User: The target is acylphosphatase from Pseudomonadota: MIEEVVVHLIVHGRVQGVGYRAFVEREATRRDLQGWVRNCADGTVEALLTGNAAVVEDMIAACRRGPFGARVDAIERAPGHASALKDRRPGQAFSVLPTI

The starting binder is a nanobody, with residues numbered sequentially along the chain: DVQLVESGGGLVQPGGSLRLSCAASGFISILDAIGWFRQAPGKEREFIGAIELSDDAIYYAISERGRFTISRDNSKNTLYLQMNSLRPEDTAVYYCAARDVSKYDLRSGGGATYWGQGTLVTVSS

Modelled complex:
């Protein structure tokens, strides 16, 4: 049985202003994952990832590496809620959301 | 076993343009990214942008300014940084840097394994 999961991430480090959201959007889209990513005012990046469990694990590993200019210090990981997918922009499987 | 050599720096007036080059040589097949950083006197080194070599994706730290463009010439293993509308605050030593995925060190930030010696860009009247 293919397991579907919802995972919530908070990414710490030098992760804003370095192309991190564009990286997350591209990597999630390449894997056919649903969700969103956004910058937070405290300097972190927040993401919601929904899809096949093994694919989500691979995506989290990619988030750990990040694009060349990023320094990822830590990723807080928790179960997410499928209801948070309503925050995506209409018609998008994966969205880049405004900074909060 | 990878060497990066920057060129093209110099003195330029505000509003001017420069194109920096970074020639990569040696065992370059091990690289997964190559890009540009800069460091002004007394400041921390700043990421400008890079190319991910697996899919040629380009990421910019300062792309929202619209003044800098990264490109490369695959036939010459050369990375370029086109800088337009230069300002005095762009004065810095500009570095080419590359990442070897097999030697990636999460603690070093940005993950750069190899650095060039830098080329000075001075923007002054």
């Amino acid at each position: 049985m293919i397991e579907e999961v919802v995972v919530h991430l908070i990414v710490h480090g030098r992760v804003q202003g370095v192309g991190y959201r564009a990286f997350v959007e591209r990597e999630a889209t390449r894997r056919d994952l649903q969700g969103w990513v956004r910058n937070c005012a405290d300097g972190t990046v927040e993401a919601l990832l929904t899809g096949n469990a093994a694919v989500v694990e691979d995506m989290i590993a990619a988030c750990r590496r990040g694009p060349f200019g990023a320094r990822v210090d830590a990723i807080e990981r928790a179960p997410g809620h499928a209801s948070a997918l309503k925050d995506r922009r209409p018609g998008q499987a994966f969205s880049v959301l405004p900074t909060i | 076993d990878v060497q990066l050599v920057e060129s093209g720096g110099g003195l330029v007036q505000p509003g001017g343009s420069l194109r920096l080059s970074c020639a990569a040589s040696g065992f370059i097949s091990i690289l997964d990214a190559i890009g540009w950083f800069r460091q002004a006197p007394g400041k921390e080194r700043e990421f400008i942008g890079a190319i991910e070599l697996s899919d040629d994706a380009i990421y910019y730290a300062i792309s929202e300014r619209g003044r800098f463009t990264i490109s490369r010439d695959n036939s010459k293993n050369t990375l370029y940084l086109q800088m337009n509308s230069l300002r005095p605050e762009d004065t810095a030593v500009y570095y080419c840097a590359a990442r070897d995925v097999s030697k990636y060190d999460l603690r070093s930030g940005g993950g750069a394994t190899y650095w060039g010696q830098g080329t000075l860009v001075t923007v002054s009247s």

Model: All structures here are modelled, and every effect on binding is a prediction drawn from them rather than a measurement.

User: Following I58T, how does the binder compare with the starting design?

Model: It is predicted to bind comparably, so the starting design remains the incumbent, the best so far. This CDR2 mutation trades isoleucine for smaller, more polar threonine, but neither version can be placed reliably on the target, leaving no contacts to interpret.

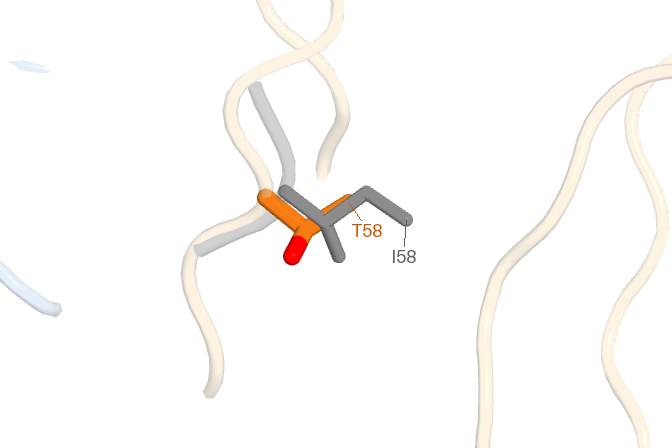
I58T, with the old side chain gray and the new one orange; target residues, blue in close-ups, are too distant to appear. In every panel, a dashed line is a polar contact in that particular model; only those that persist from model to model count as bonds in the text.

User: Does W at 101 with L at 110, V101W+G110L, give better affinity?

Model: Yes, predicted affinity improves, and both CDR3 mutations are kept. The binder now adopts a defined pose, with its W101 against target R65 and its L110 grazing target R14 and F68. Tryptophan offers a broad face for an arginine to lie on, but this step cannot assign credit to either mutation alone.

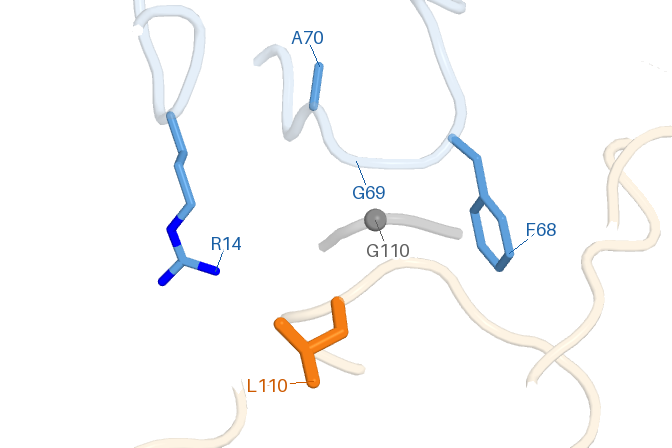
G110L with target R14, F68, G69 and A70.

User: Is complex formation favoured or disfavoured by A33S?

Model: Favoured in the prediction, so S33 joins the incumbent. This CDR1 position rests against target F68 as either alanine or serine. The mutation adds a hydroxyl with little bulk, but the contacts do not explain the gain.

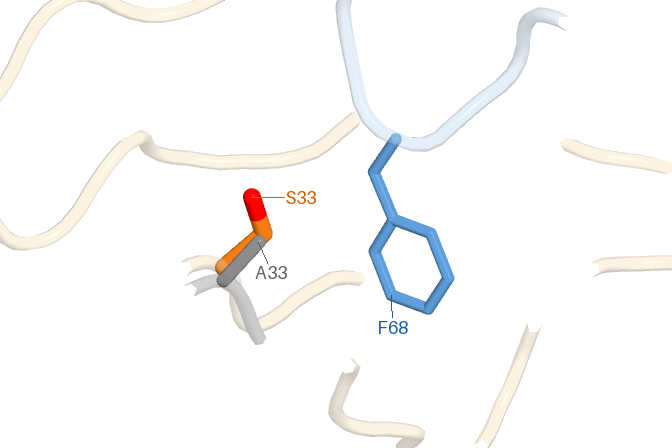
A33S beside target F68.

User: Does W101L make the binder stickier?

Model: No, it is predicted to be far less sticky, and W101 stays. Leucine still meets target R65, but binder D32 loses its salt bridge to that arginine. The flat indole may support R65 in a way that a branched aliphatic side chain cannot.

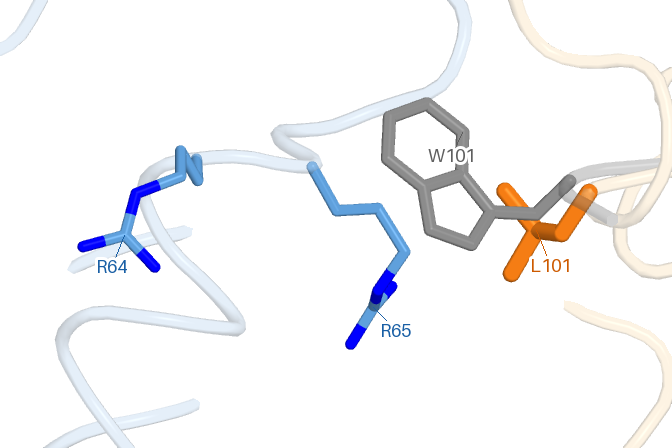
W101L with target R64 and R65.

User: What is the effect of W101E+Y104E on binding?

Model: Negative, as modelled, so neither is kept. Binder E101 maintains contact with target R65 and adds a salt bridge to it. Further along CDR3, Y104 brushes target A70 and R71, whereas E104 finds no lasting partner. The new charge pair apparently fails to repay the loss of the aromatic rings, though either mutation could be responsible.

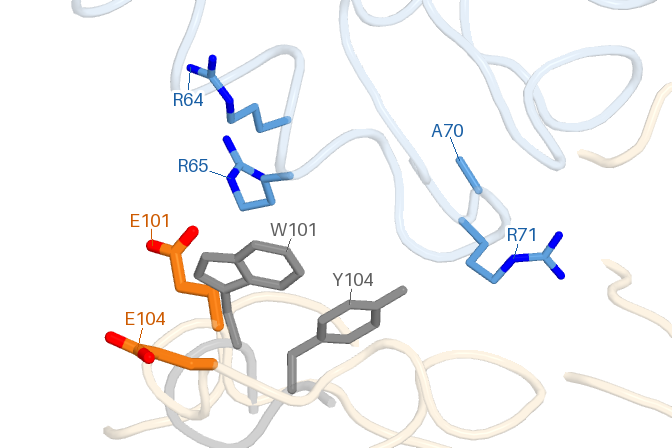
W101E+Y104E with target R64, R65, A70 and R71.

User: Could G35F+Y59L boost binding?

Model: No, it is expected to reduce binding greatly, and the incumbent stands. Binder G35 in CDR1 lightly touches target F68, while Y59 in CDR2 lies against target A22, F23 and P67. The mutant has no dependable placement. Phenylalanine might crowd F68, and leucine might cover the tyrosine's patch poorly, but the two effects cannot be separated.

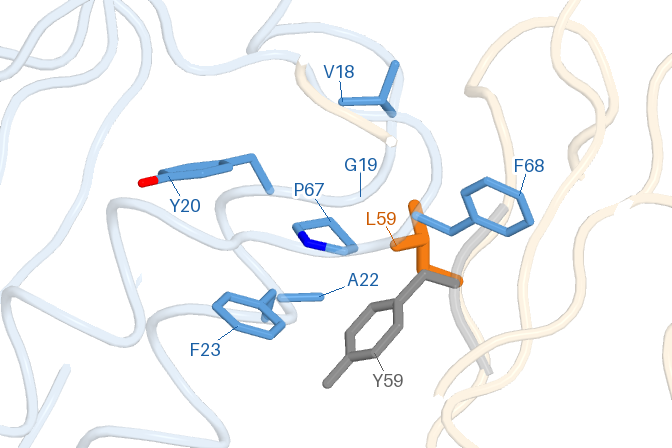
Y59L, laid onto the earlier design's pose, with target residues including A22, F23, P67 and F68.

User: Following T113V, how does the binder compare with the incumbent?

Model: It is predicted to bind better and becomes the incumbent, carrying W101, L110 and S33 along. T113 in CDR3 has no consistent target contact, whereas V113 settles against target F68. Replacing a hydroxyl with a methyl plausibly suits that nonpolar ring. The gain comes even though binder G109 loses a backbone hydrogen bond to target R14 and binder A112 loses contact with F68.

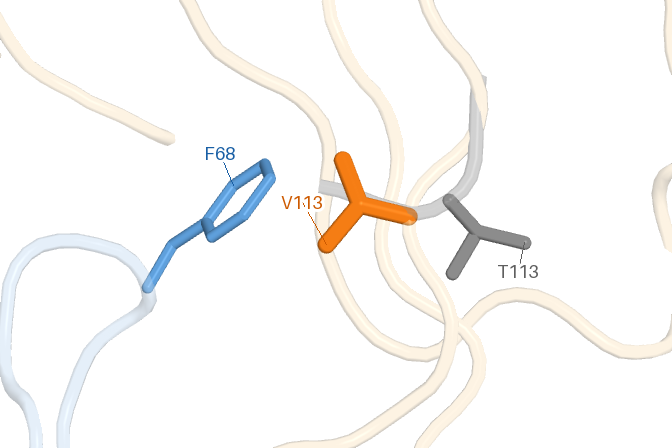
T113V beside target F68.

User: Does W101D give better affinity?

Model: No, computed affinity is far poorer, so the mutation is dropped. Binder W101 now lies against both target R64 and R65, and with aspartate no convincing complex emerges. Although its charge complements arginine, aspartate probably offers too little surface to replace the ring.

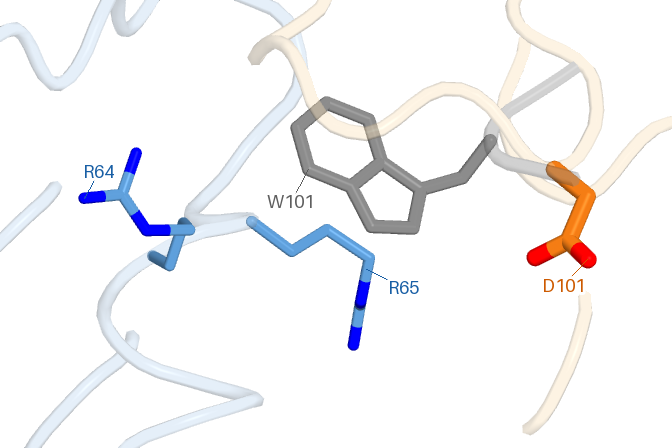
W101D, laid onto the earlier design's pose, with target R64 and R65.

User: Is complex formation favoured or disfavoured by R99Y?

Model: Strongly disfavoured in the prediction, and R99 stays. This CDR3 arginine hydrogen bonds to the backbone of target R65 and G66 and leans on F68. Tyrosine removes a positive charge close to R65, yet leaves the pose uncertain. The backbone bonds seem to be worth more than any repulsion costs.

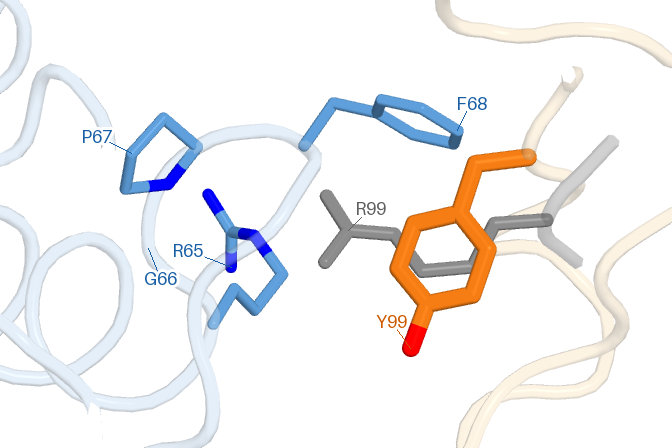
R99Y with target R65, G66, P67 and F68.

User: Does Y104D make the binder stickier?

Model: No, it is modelled as about equally sticky, so the incumbent is unchanged. Binder Y104 only skims target R64 at this point, and D104 makes no persistent contact. The ring appears to contribute little, and the added negative charge finds no partner.

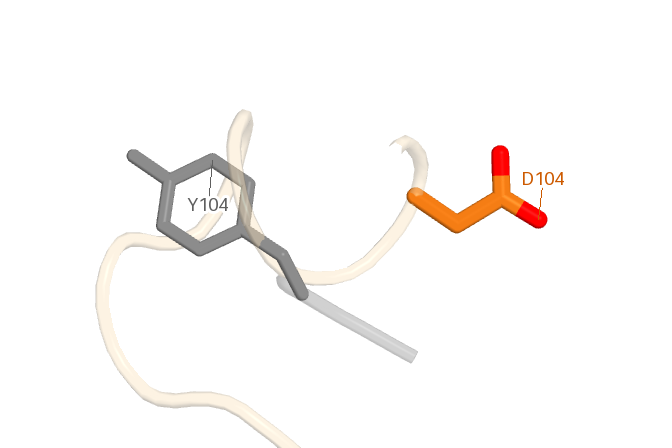
Y104D, with the old binder laid onto the new pose and no target residue near enough to draw.

User: What is the effect of V113I?

Model: Neutral, by prediction, and V113 remains. Both side chains sit against target F68. Isoleucine shares valine's branched, nonpolar character, and its extra carbon seems to be accommodated without benefit.

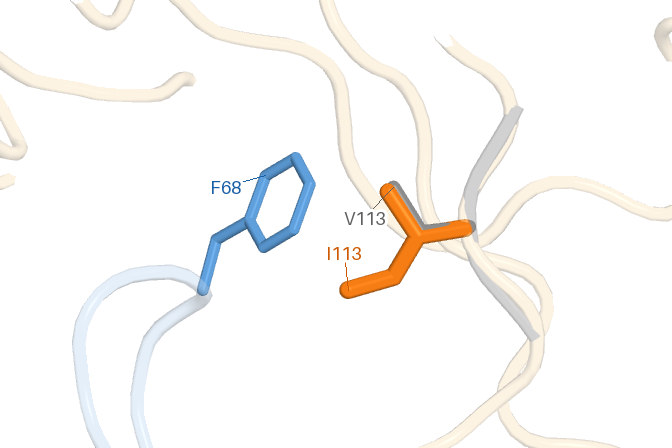
V113I beside target F68.

User: Could V113F strengthen binding?

Model: No, it is expected to weaken binding and is not kept. Binder F113 still touches target F68, so the contacts alone do not account for the decline. With valine and isoleucine performing alike, a reasonable inference is that a rigid ring fits this space less well than a compact aliphatic group.

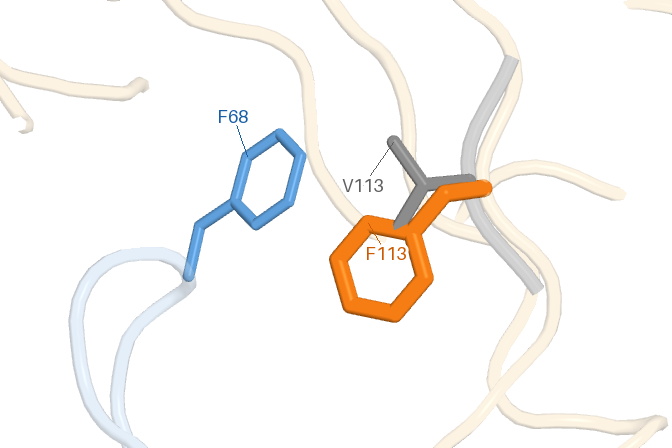
V113F beside target F68.

User: Following Y104Q, how does the binder compare with the incumbent?

Model: Its predicted binding is comparable, and Y104 is retained. Glutamine gives up the glancing contact with target R64 and establishes no stable replacement. Since aspartate is tolerated too, this position looks peripheral. That points to position 101 as the likelier cause of the W101E+Y104E decline, without proving it.

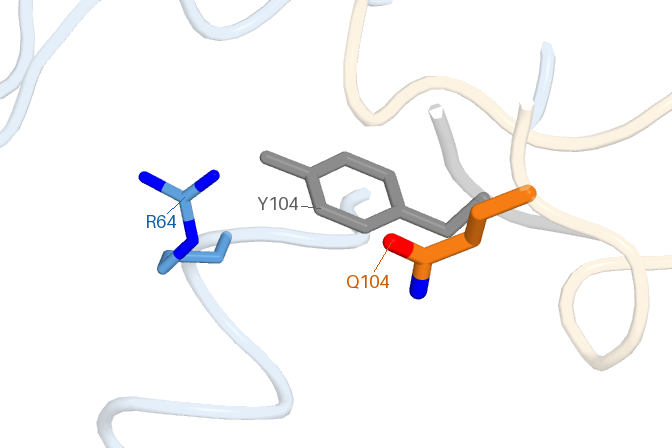
Y104Q near target R64.

User: Does W101V give better affinity?

Model: No, predicted affinity is poorer, so tryptophan stays. Valine keeps contact with target R65 but not R64, and binder framework residue F47 comes away from target F68. Restoring the starting residue on its own shows that W101 contributes, presumably through its broad aromatic face. Valine's penalty is smaller than leucine's, although against a different incumbent, so size alone does not order the results.

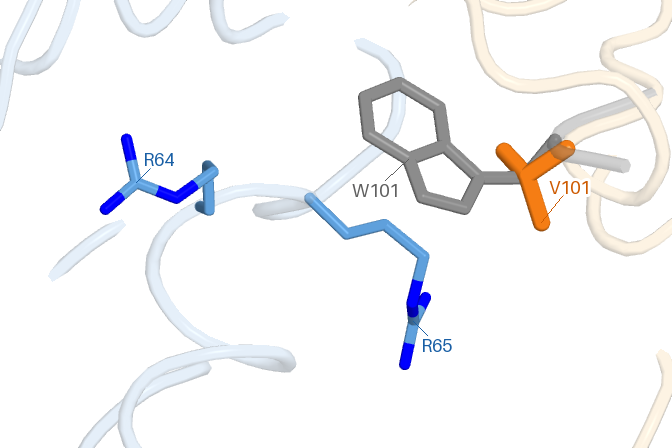
W101V with target R64 and R65.

User: Is complex formation favoured or disfavoured by D55Y+R99H?

Model: Heavily disfavoured, as computed, and both are discarded. Binder D55 in CDR2 forms salt bridges with target R26 and R30, despite sitting near the negative E27. Tyrosine removes that charge, while histidine is probably too short to reproduce R99's bonds to the backbone of target R65 and G66. The mutant has no reliable pose, and either loss could explain it.

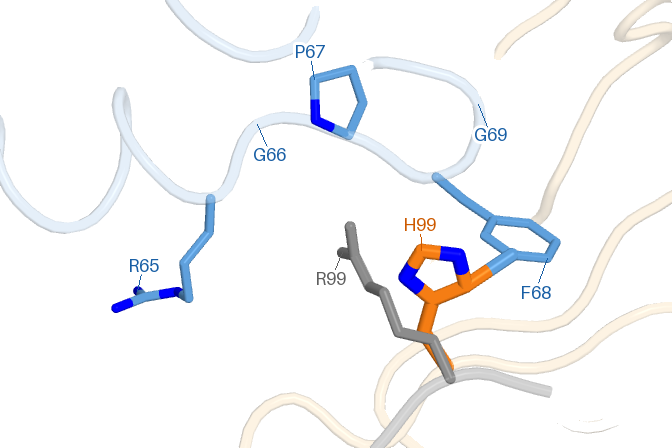
R99H with target R65, G66, P67, F68 and G69.

User: Does Y59W make the binder stickier?

Model: No, it is predicted to be much less sticky, and Y59 stays. Tryptophan keeps the contacts with target A22, F23 and P67 and also reaches R26, while binder D55 is no longer close to target E27. These changes look harmless or helpful, so they do not explain the drop. The larger ring may disturb how CDR2 sits against the target helix.

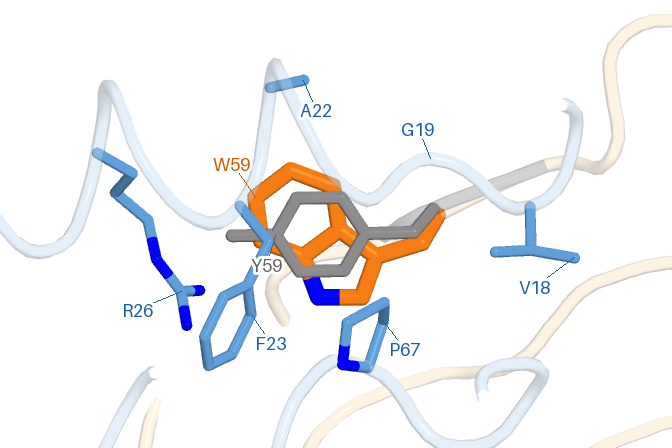
Y59W with target residues including A22, F23, R26 and P67.

User: What does E52W do to binding?

Model: Negative, and strongly so in the prediction, so E52 is retained. This CDR2 glutamate forms a salt bridge with target R65. Tryptophan instead rests against F23 and R65, and binder D32 loses its own bridge to R65. Binder Y59 gains contact with target R26, and binder R99 is no longer near R65's like charge, but these changes apparently cannot make up for the lost charge pairing.

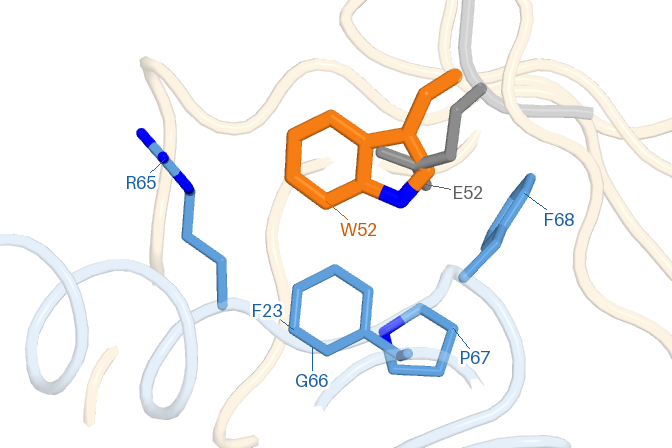
E52W with target F23, R65, G66, P67 and F68.

User: Could A97W boost binding?

Model: No, it is expected to reduce binding sharply, and the incumbent holds. Binder A97, at the base of CDR3, touches target F68, and with tryptophan there the binder cannot be placed with confidence. The indole probably takes up room that F68 needs.

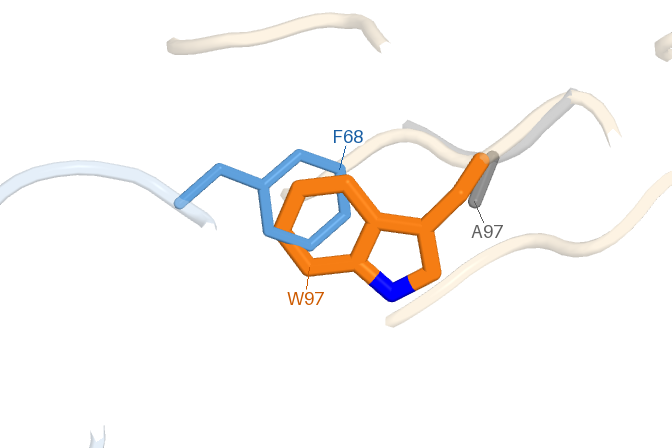
A97W, laid onto the earlier design's pose, with target F68.

User: Which design comes out best overall?

Model: The one carrying A33S+V101W+G110L+T113V: DVQLVESGGGLVQPGGSLRLSCAASGFISILDSIGWFRQAPGKEREFIGAIELSDDAIYYAISERGRFTISRDNSKNTLYLQMNSLRPEDTAVYYCAARDWSKYDLRSGLGAVYWGQGTLVTVSS

It is predicted to bind far better than the starting design, although confidence in its modelled interface is only moderate.

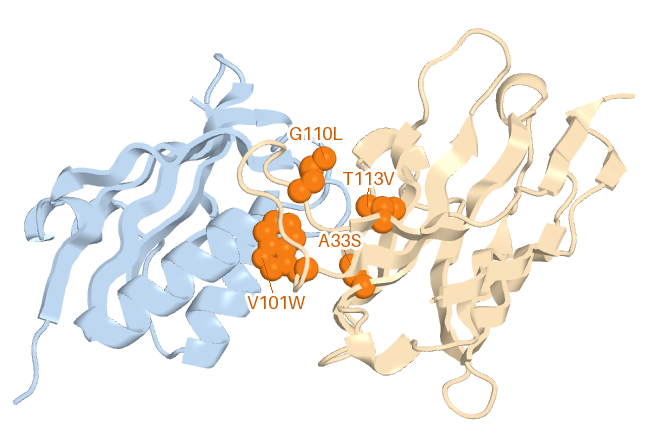
The whole final complex, with the target pale blue, the binder pale orange and the side chains that differ from the start as orange spheres.

User: What does this target want from a binder?

Model: The predictions favour a snug pocket for target loop residue F68, lined by binder S33, F37, F47, A50, A97, R99 and V113. Serine does better than alanine at 33, and valine or isoleucine suits 113. Large aromatics at 97 or 113 are disfavoured.

Around target R65, they favour acidic residues at binder 32 and 52, together with tryptophan at 101, which also covers target R64. Aliphatic or acidic replacements for that ring all appear in designs with poorer predicted binding. Arginine is preferred at binder 99, where it bonds to the target backbone despite the neighbouring positive charge.

Along the target helix, the model favours binder Y59 over tryptophan against A22 and F23, and pairs binder D55 with R26 and R30, though D55 is never changed alone. Binder I62 adds a backbone hydrogen bond with target G17, and binder L110 ends up against target R71, but their individual value is unknown. Binder position 104 tolerates polar replacements. Above all, the predictions argue against crowding F68 or trading established salt bridges and backbone hydrogen bonds for aromatic bulk.